Engineer: The target is the cellulosomal family-48 processive glycoside hydrolase from Pseudobacteroides cellulosolvens.

Target sequence: MFVKLKGDLNGDGVINMADVMILAQSFGKAIGNPGVNEKADLNNDGVINSDDAIILAQYFGKTKSAEVVMF

Starting binder sequence: SNEQRRAIEEGRRELERLLKDAVKKEDAELMVTAVVSAVILFRAARLHGLDGLIRNLARRVLKEGEEMLEKTKDPDIKRRLREAVRELRKIL

Predicted structure:
Amino acid sequence: MFVKLKGDLNGDGVINMADVMILAQSFGKAIGNPGVNEKADLNNDGVINSDDAIILAQYFGKTKSAEVVMF
Amino acid sequence: SNEQRRAIEEGRRELERLLKDAVKKEDAELMVTAVVSAVILFRAARLHGLDGLIRNLARRVLKEGEEMLEKTKDPDIKRRLREAVRELRKIL
């Protein structure tokens, strides 16, 4: 059984500043551009922008044991 | 909850460190990271009634971001910093 946390961009089971900075490094870029982390496209619309920031903020501070998010 | 409060408090310390580093290095790319991080952290804090813990730092990030934006030359970085600054200004 696989359990994923939405917004856990580095896969460490916690959504914290590490994930925030990963998204922030891709901010304003489209999927396919150099240096883009595709996991930061949280709404799967092909761009990483304020919509993704809003989504990540909703999960900030959550951990694997407290949340189950299927994406 | 207590877990979310701890995450917000830890995030505040990390954001302050990031801001200081971006300013010290005069690194516009790093400033984009700092400004976007402030947007996310402030929105997260606000969802839990903890935005007061972050507000003064977020205002500092905004001020420093606006100053760096003015002197940023790279068109792609400038566009991204402008967008990030606009988003932060909107929520403060």
């Amino acid at each position: 059984m696989f359990v994923k946390l939405k917004g856990d961009l580095n896969g460490d089971g916690v959504i914290n500043m590490a994930d925030v900075m990963i998204l922030a490094q891709s901010f304003g870029k489209a999927i396919g551009n150099p240096g883009v982390n595709e996991k930061a496209d949280l709404n799967n619309d092909g761009v990483i922008n304020s919509d993704d920031a809003i989504i990540l903020a909703q999960y900030f501070g959550k951990t694997k044991s407290a949340e189950v998010v299927m994406f | 909850s207590n877990e979310q409060r701890r995450a917000i408090e830890e995030g505040r310390r990390e954001l302050e460190r990031l801001l200081k580093d971006a300013v010290k290095k005069e690194d516009a790319e790093l400033m984009v990271t700092a400004v976007v991080s402030a947007v996310i952290l402030f929105r997260a804090a606000r969802l839990h009634g903890l935005d007061g813990l972050i507000r003064n730092l977020a205002r500092r990030v905004l001020k420093e971001g606006e100053e760096m934006l003015e002197k940023t030359k790279d068109p792609d970085i400038k566009r991204r910093l402008r967008e990030a600054v606009r988003e932060l200004r909107k929520i403060l």

Analyst: All structures and binding outcomes discussed here are computed predictions, not measurements.

Engineer: The binder's Ala7, in helix 1, rests against target Phe60. Is this binder improved by A7L?

Analyst: It appears so; predicted binding improves. Leu7 keeps target Phe60 and reaches Gly61, probably because its longer nonpolar side chain covers more of that loop. Elsewhere, binder Leu15 gains target Met17, while binder Thr33 loses target Met21. This becomes the working design.

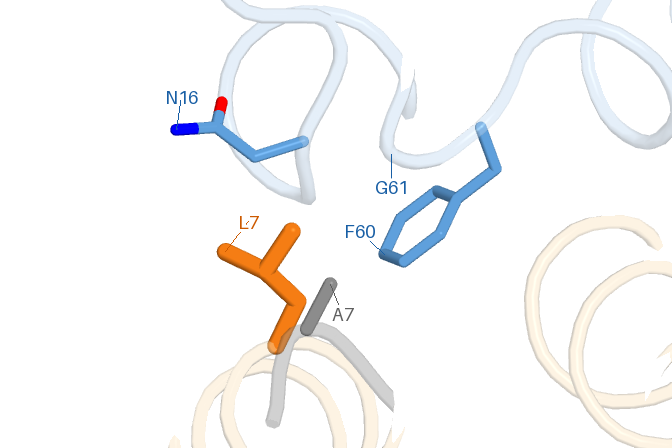
A7L beside target Asn16, Phe60 and Gly61, with the old side chain gray, the new one orange and target residues blue. The close-ups each come from a single predicted structure, whose polar contacts are dashed; the discussion ignores those that don't recur across predictions.

Engineer: In binder helix 2, Thr33 touches target Ala24, and Ser37 grazes target Met17, Val20, Met21 and Ala24. Is T33V/S37Y expected to enhance or reduce affinity?

Analyst: Expected to reduce it sharply. No reliable bound arrangement emerges. Tyrosine may be too large for the space against that target helix, though its effect can't be separated from the valine's.

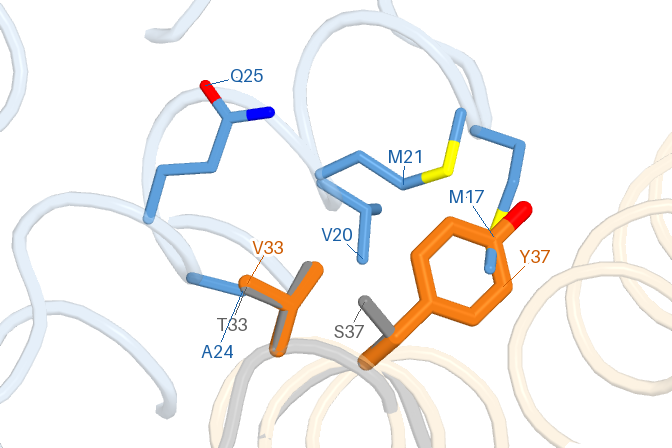
T33V/S37Y laid onto the earlier design's pose, with target Met17, Val20, Met21 and Ala24.

Engineer: Binder Leu15 touches target Met17, and binder Ile40 sits among target Val20, Ala53, Leu56 and Ala57. Would L15I/I40A tighten or loosen the grip?

Analyst: Loosen it greatly, by prediction, leaving the binder's placement uncertain. Alanine plausibly leaves a hydrophobic hollow unfilled, but the edit at 15 could contribute too.

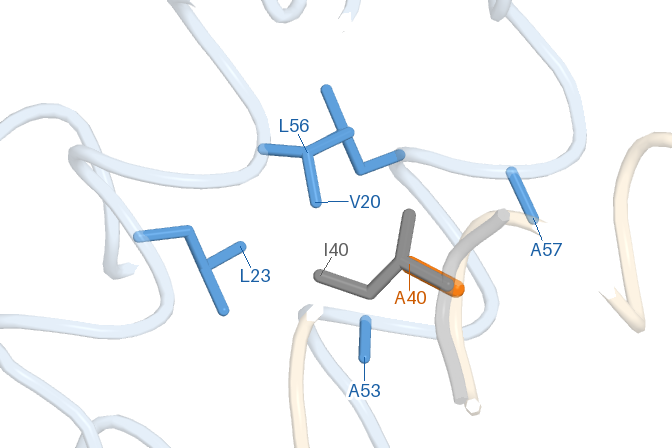
I40A with target Val20, Leu23, Ala53, Leu56 and Ala57.

Engineer: Binder Val39, in helix 2, has no consistent partner, and Glu83, in helix 4, touches target Phe27. Suppose someone swaps in V39F/E83Q. Is that an upgrade?

Analyst: Yes, a predicted upgrade. Phe39 reaches target Ala53 and Ile54, while Gln83 only brushes target Phe27 and Gly28. Added nonpolar packing could explain it, although neither edit is tested alone. Both enter the working design.

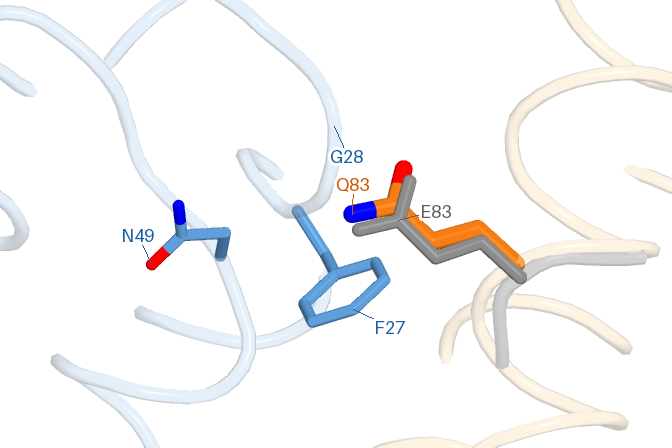
E83Q with target Phe27, Gly28 and Asn49.

Engineer: With binder Phe39 now against target Ala53 and Ile54, any binding benefit from F39P?

Analyst: None. It's a severe predicted liability. Pro39 makes no lasting contact. Binder Leu7 loses target Phe60 and binder Ala84 loses target Phe27, though binder Arg43 gains target Ala57. Besides removing the ring, proline probably distorts helix 2.

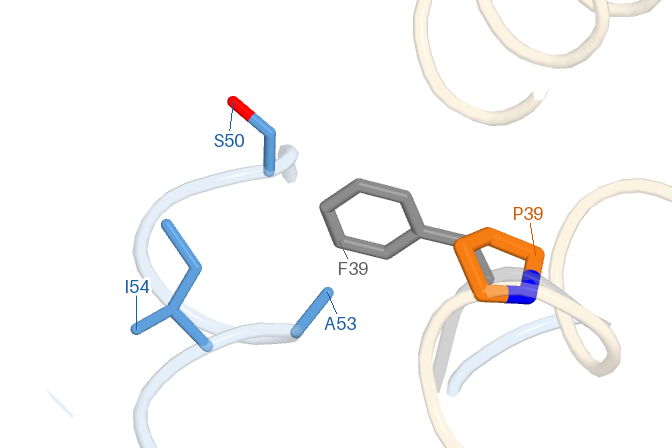
F39P with target Ser50, Ala53 and Ile54.

Engineer: Ala84, in binder helix 4, lies against target Phe27. Is A84V something I'd regret ordering?

Analyst: Probably; predicted binding gets much worse, and no dependable complex forms. The fit against the target's ring seems too close for a branched side chain.

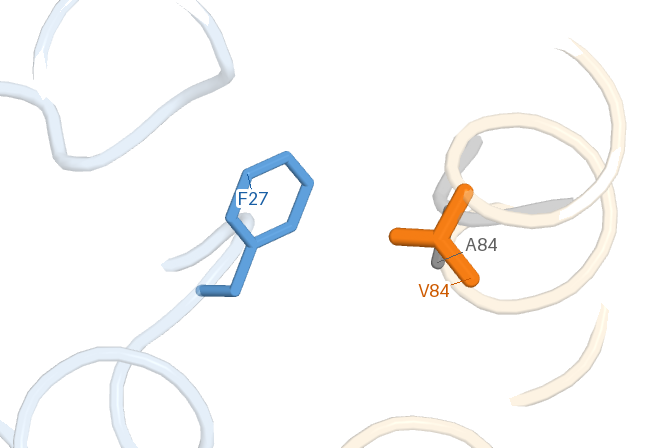
A84V with target Phe27.

Engineer: Binder Arg80 touches target Phe27, Gly28 and Lys29, close to that lysine's like charge. Is the binder improved by R80Y?

Analyst: It appears not; modelled binding worsens greatly. Tyr80 keeps target Gly28 and Lys29 but loses Phe27, and binder Arg79 loses its hydrogen bond to the target's Gly28 backbone. Arginine's flexible fit along this loop may outweigh any repulsion.

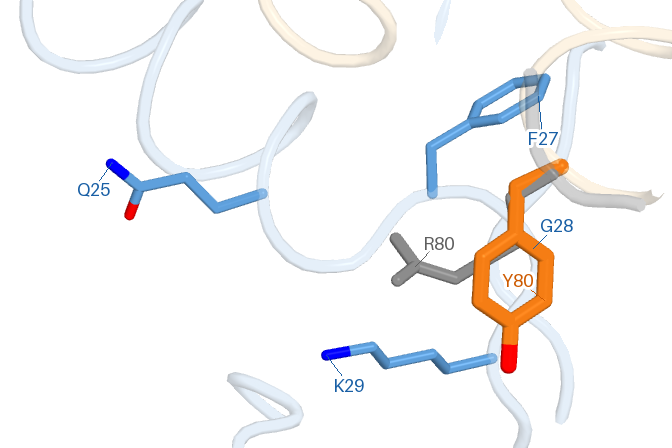
R80Y with target Gln25, Phe27, Gly28 and Lys29.

Engineer: Gln4, in binder helix 1, skims target Phe60 and Gly61. Should Q4M be affinity-enhancing or affinity-reducing?

Analyst: Expected to be enhancing. Met4 settles against target Phe60, although binder Leu7 loses target Gly61. A flexible nonpolar chain likely suits the aromatic ring better than a polar amide does. The working design takes Q4M.

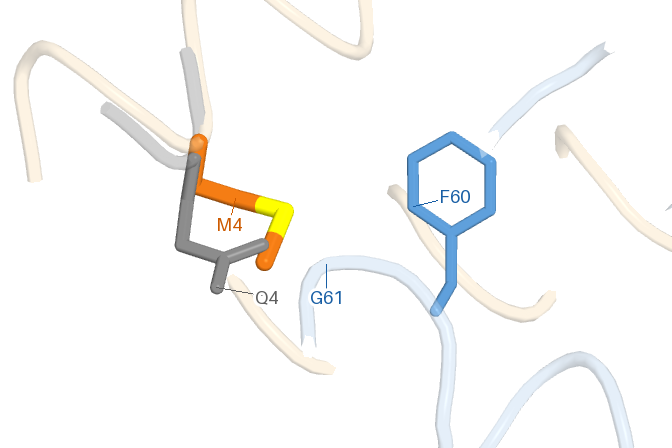
Q4M with target Phe60 and Gly61.

Engineer: Next door, binder Glu3 has no stable contact with the target. Would E3Y tighten or loosen the grip?

Analyst: Tighten it, in the prediction. Tyr3 lies against target Gly61 and hydrogen-bonds to its backbone. Glycine leaves the backbone accessible, which probably suits a flat ring tipped with a hydroxyl. E3Y is carried forward.

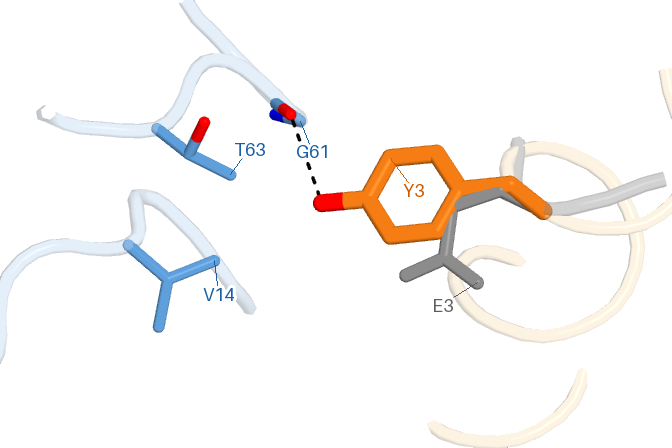
E3Y with target Val14, Gly61 and Thr63.

Engineer: Binder Leu7 now touches target Asn16, Phe60 and Gly61, and binder Gln83 meets target Phe27. Suppose someone reverts both with L7A/Q83E. Would that be an upgrade?

Analyst: No, a predicted downgrade. Ala7 hardly reaches target Phe60, while Glu83 keeps target Phe27. Lost leucine packing is the likelier cause, given the earlier gain from A7L alone.

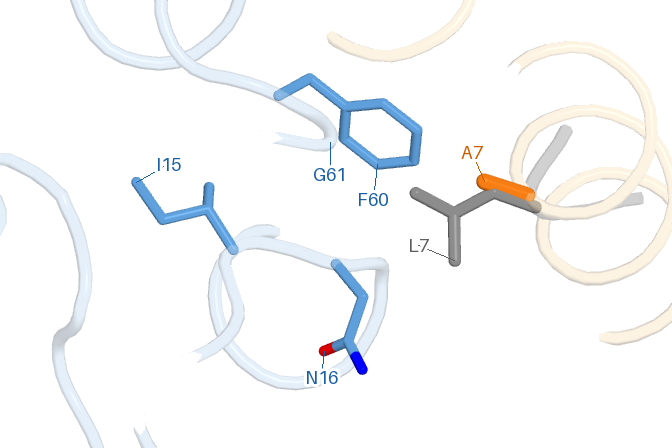
L7A with target Ile15, Asn16, Phe60 and Gly61.

Engineer: Glu87, in binder helix 4, leans on target Ser50. Any binding benefit from E87D?

Analyst: No benefit and no harm predicted. The shorter Asp87 just grazes target Phe27 and Ser50, and a salt bridge appears between binder Glu29 and target Lys29. Either the serine contact matters little or the changes offset each other. The working design keeps Glu87.

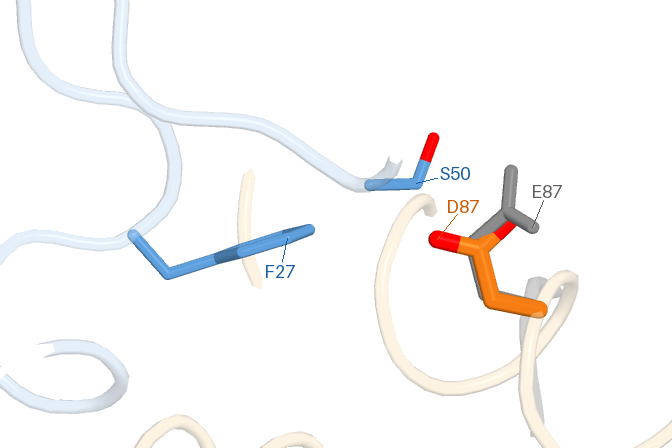
E87D with target Phe27 and Ser50.

Engineer: Binder Ile40 still nestles among target Val20, Ala53, Leu56 and Ala57. Would I regret ordering I40W?

Analyst: Probably; computed binding gets far worse, with no trustworthy docking. Tryptophan likely overfills the hollow between the target's helices. Together with the variant containing I40A, this suggests that the site needs a medium-sized side chain.

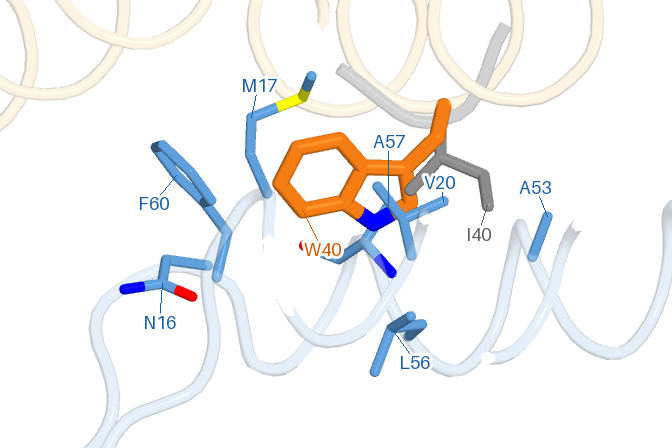
I40W with target Val20, Ala53, Leu56, Ala57 and Phe60.

Engineer: Arg43, in binder helix 2, contacts target Ile54. Does R43Y improve the binder?

Analyst: It appears not; predicted binding hardly changes. Tyr43 touches target Ile54 and Ala57, but the ring may simply replace packing that arginine's hydrocarbon stem already provides. Arg43 stays.

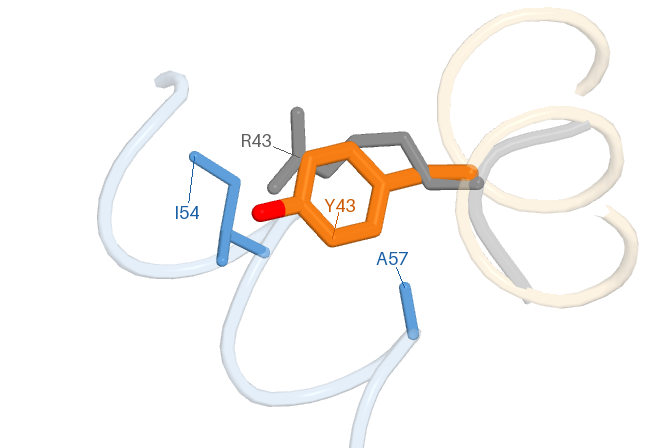
R43Y with target Ile54 and Ala57.

Engineer: Back to binder Ala84, against target Phe27. Is A84Y expected to enhance or reduce affinity?

Analyst: Expected to reduce it greatly. Tyr84 still touches target Phe27, but binder Phe39 loses target Ile54. Target Gly28 also loses its hydrogen bond from binder Arg79 and its contact with binder Arg80. As with valine, extra bulk here probably prevents close seating.

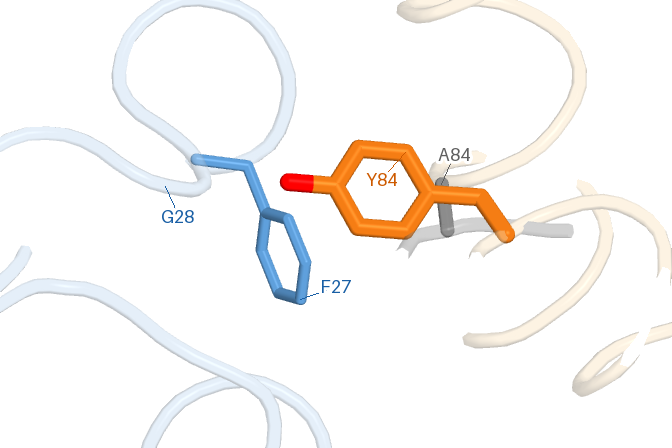
A84Y with target Phe27 and Gly28.

Engineer: Binder Phe39 covers target Ala53 and Ile54. Would F39W tighten or loosen the grip?

Analyst: Loosen it, as modelled. Trp39 keeps target Ala53 but trades Ile54 for Phe27 and Ser50, which lose their contacts with binder Ala84 and Glu87, respectively. The larger ring seems to compete with the binder's own helix 4.

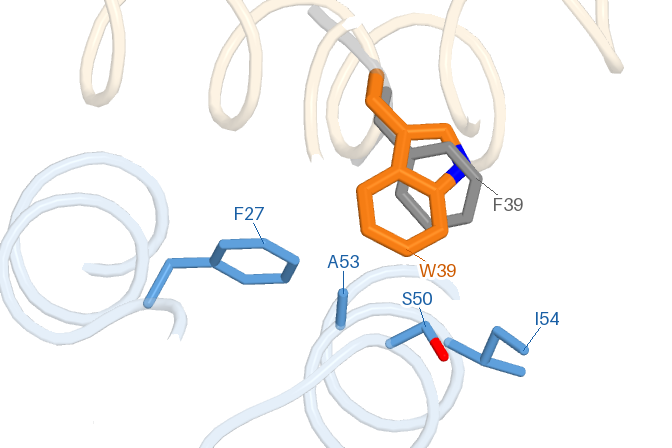
F39W with target Phe27, Ser50, Ala53 and Ile54.

Engineer: Binder Tyr3 rests on target Gly61 and hydrogen-bonds to its backbone. Suppose someone swaps in Y3I. Is that an upgrade?

Analyst: No, a computed downgrade. Ile3 finds no steady partner. Hydrophobicity alone seems insufficient, since isoleucine lacks both tyrosine's reach and its hydroxyl.

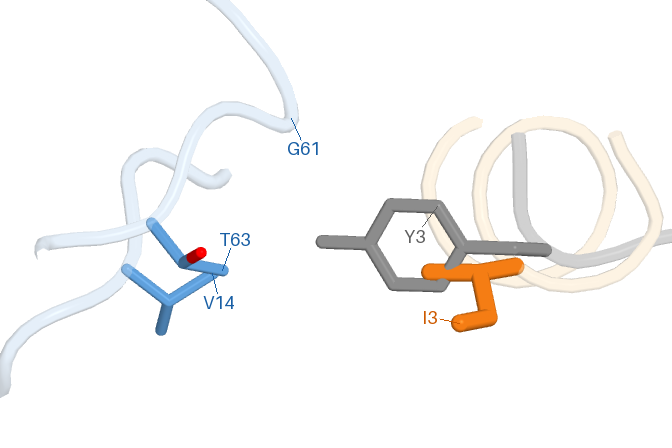
Y3I with target Val14, Gly61 and Thr63.

Engineer: Binder Glu29 lightly brushes target Gln25 and Lys29, while binder Phe39 sits on target Ala53 and Ile54. Any binding benefit from E29H/F39Y?

Analyst: Neither benefit nor harm is predicted. His29 makes no persistent contact, Tyr39 keeps both of phenylalanine's partners, and binder Arg80 gains a hydrogen bond to the target's Gln25 backbone. A similarly sized ring seems tolerated at 39, though the edits could mask each other. Neither is adopted.

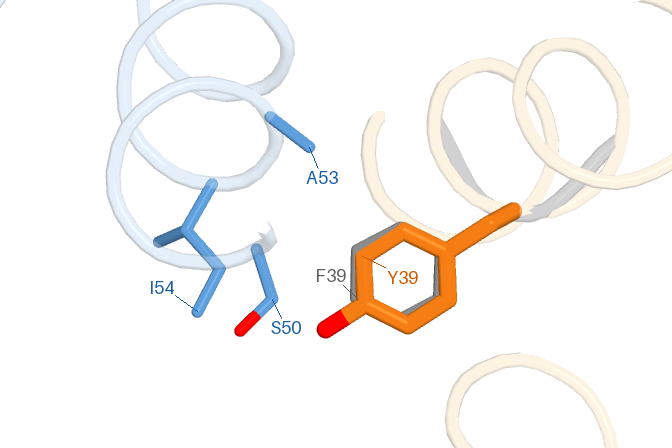
F39Y with target Ser50, Ala53 and Ile54.

Engineer: Ala44, in binder helix 2, meets target Ala57 and Phe60. Is A44L something I'd regret ordering, binding-wise?

Analyst: Probably; predicted binding gets much worse, and the binder can't be placed with confidence. Alanine likely fills the available space already, so leucine would force the surfaces apart.

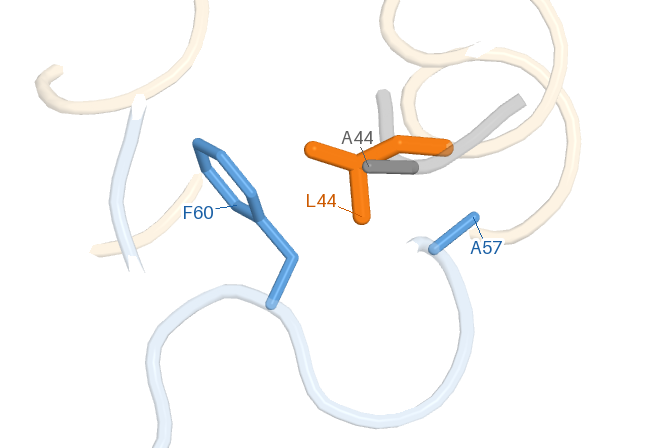
A44L with target Ala57 and Phe60.

Engineer: Which design comes out best overall?

Analyst: The working design carrying E3Y/Q4M/A7L/V39F/E83Q. It is predicted to bind far better than the starting binder, and its interface is modelled with confidence.

Final binder sequence: SNYMRRLIEEGRRELERLLKDAVKKEDAELMVTAVVSAFILFRAARLHGLDGLIRNLARRVLKEGEEMLEKTKDPDIKRRLRQAVRELRKIL

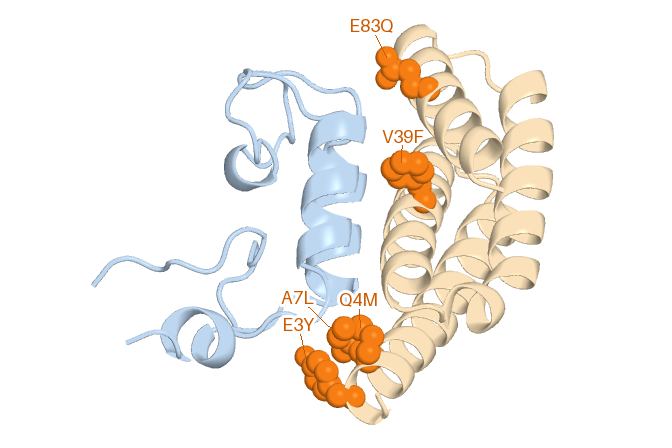
The whole final complex, with the target pale blue, the binder pale orange and side chains that differ from the start as orange spheres.

Engineer: So what does this target want from a binder?

Analyst: The predictions favor a closely fitted nonpolar core on binder helix 2. Position 40 suits a medium aliphatic side chain, isoleucine, among target Val20, Ala53, Leu56 and Ala57. Position 39 suits phenylalanine, or perhaps tyrosine, over target Ala53 and Ile54. Binder positions 44 and 84 do best as alanine, apparently because target Phe60 and Phe27 leave little room.

The clearest predicted gains come from binder helix 1 covering the target's Phe60 and Gly61 loop, with leucine at 7, methionine at 4 and a tyrosine at 3 that can hydrogen-bond to the backbone. On helix 4, the predictions favor keeping binder Arg80 along target Phe27 to Lys29, with binder Arg79 bonded to that loop's backbone. Binder positions 43 and 87 look more forgiving, though each is judged on a single substitution.

They argue against added bulk at binder positions 44 and 84, tryptophan at 39 or 40, proline at 39 and tyrosine at 80. Shrinking position 40 or putting a large ring at 37 also looks risky, although that evidence comes only from paired edits.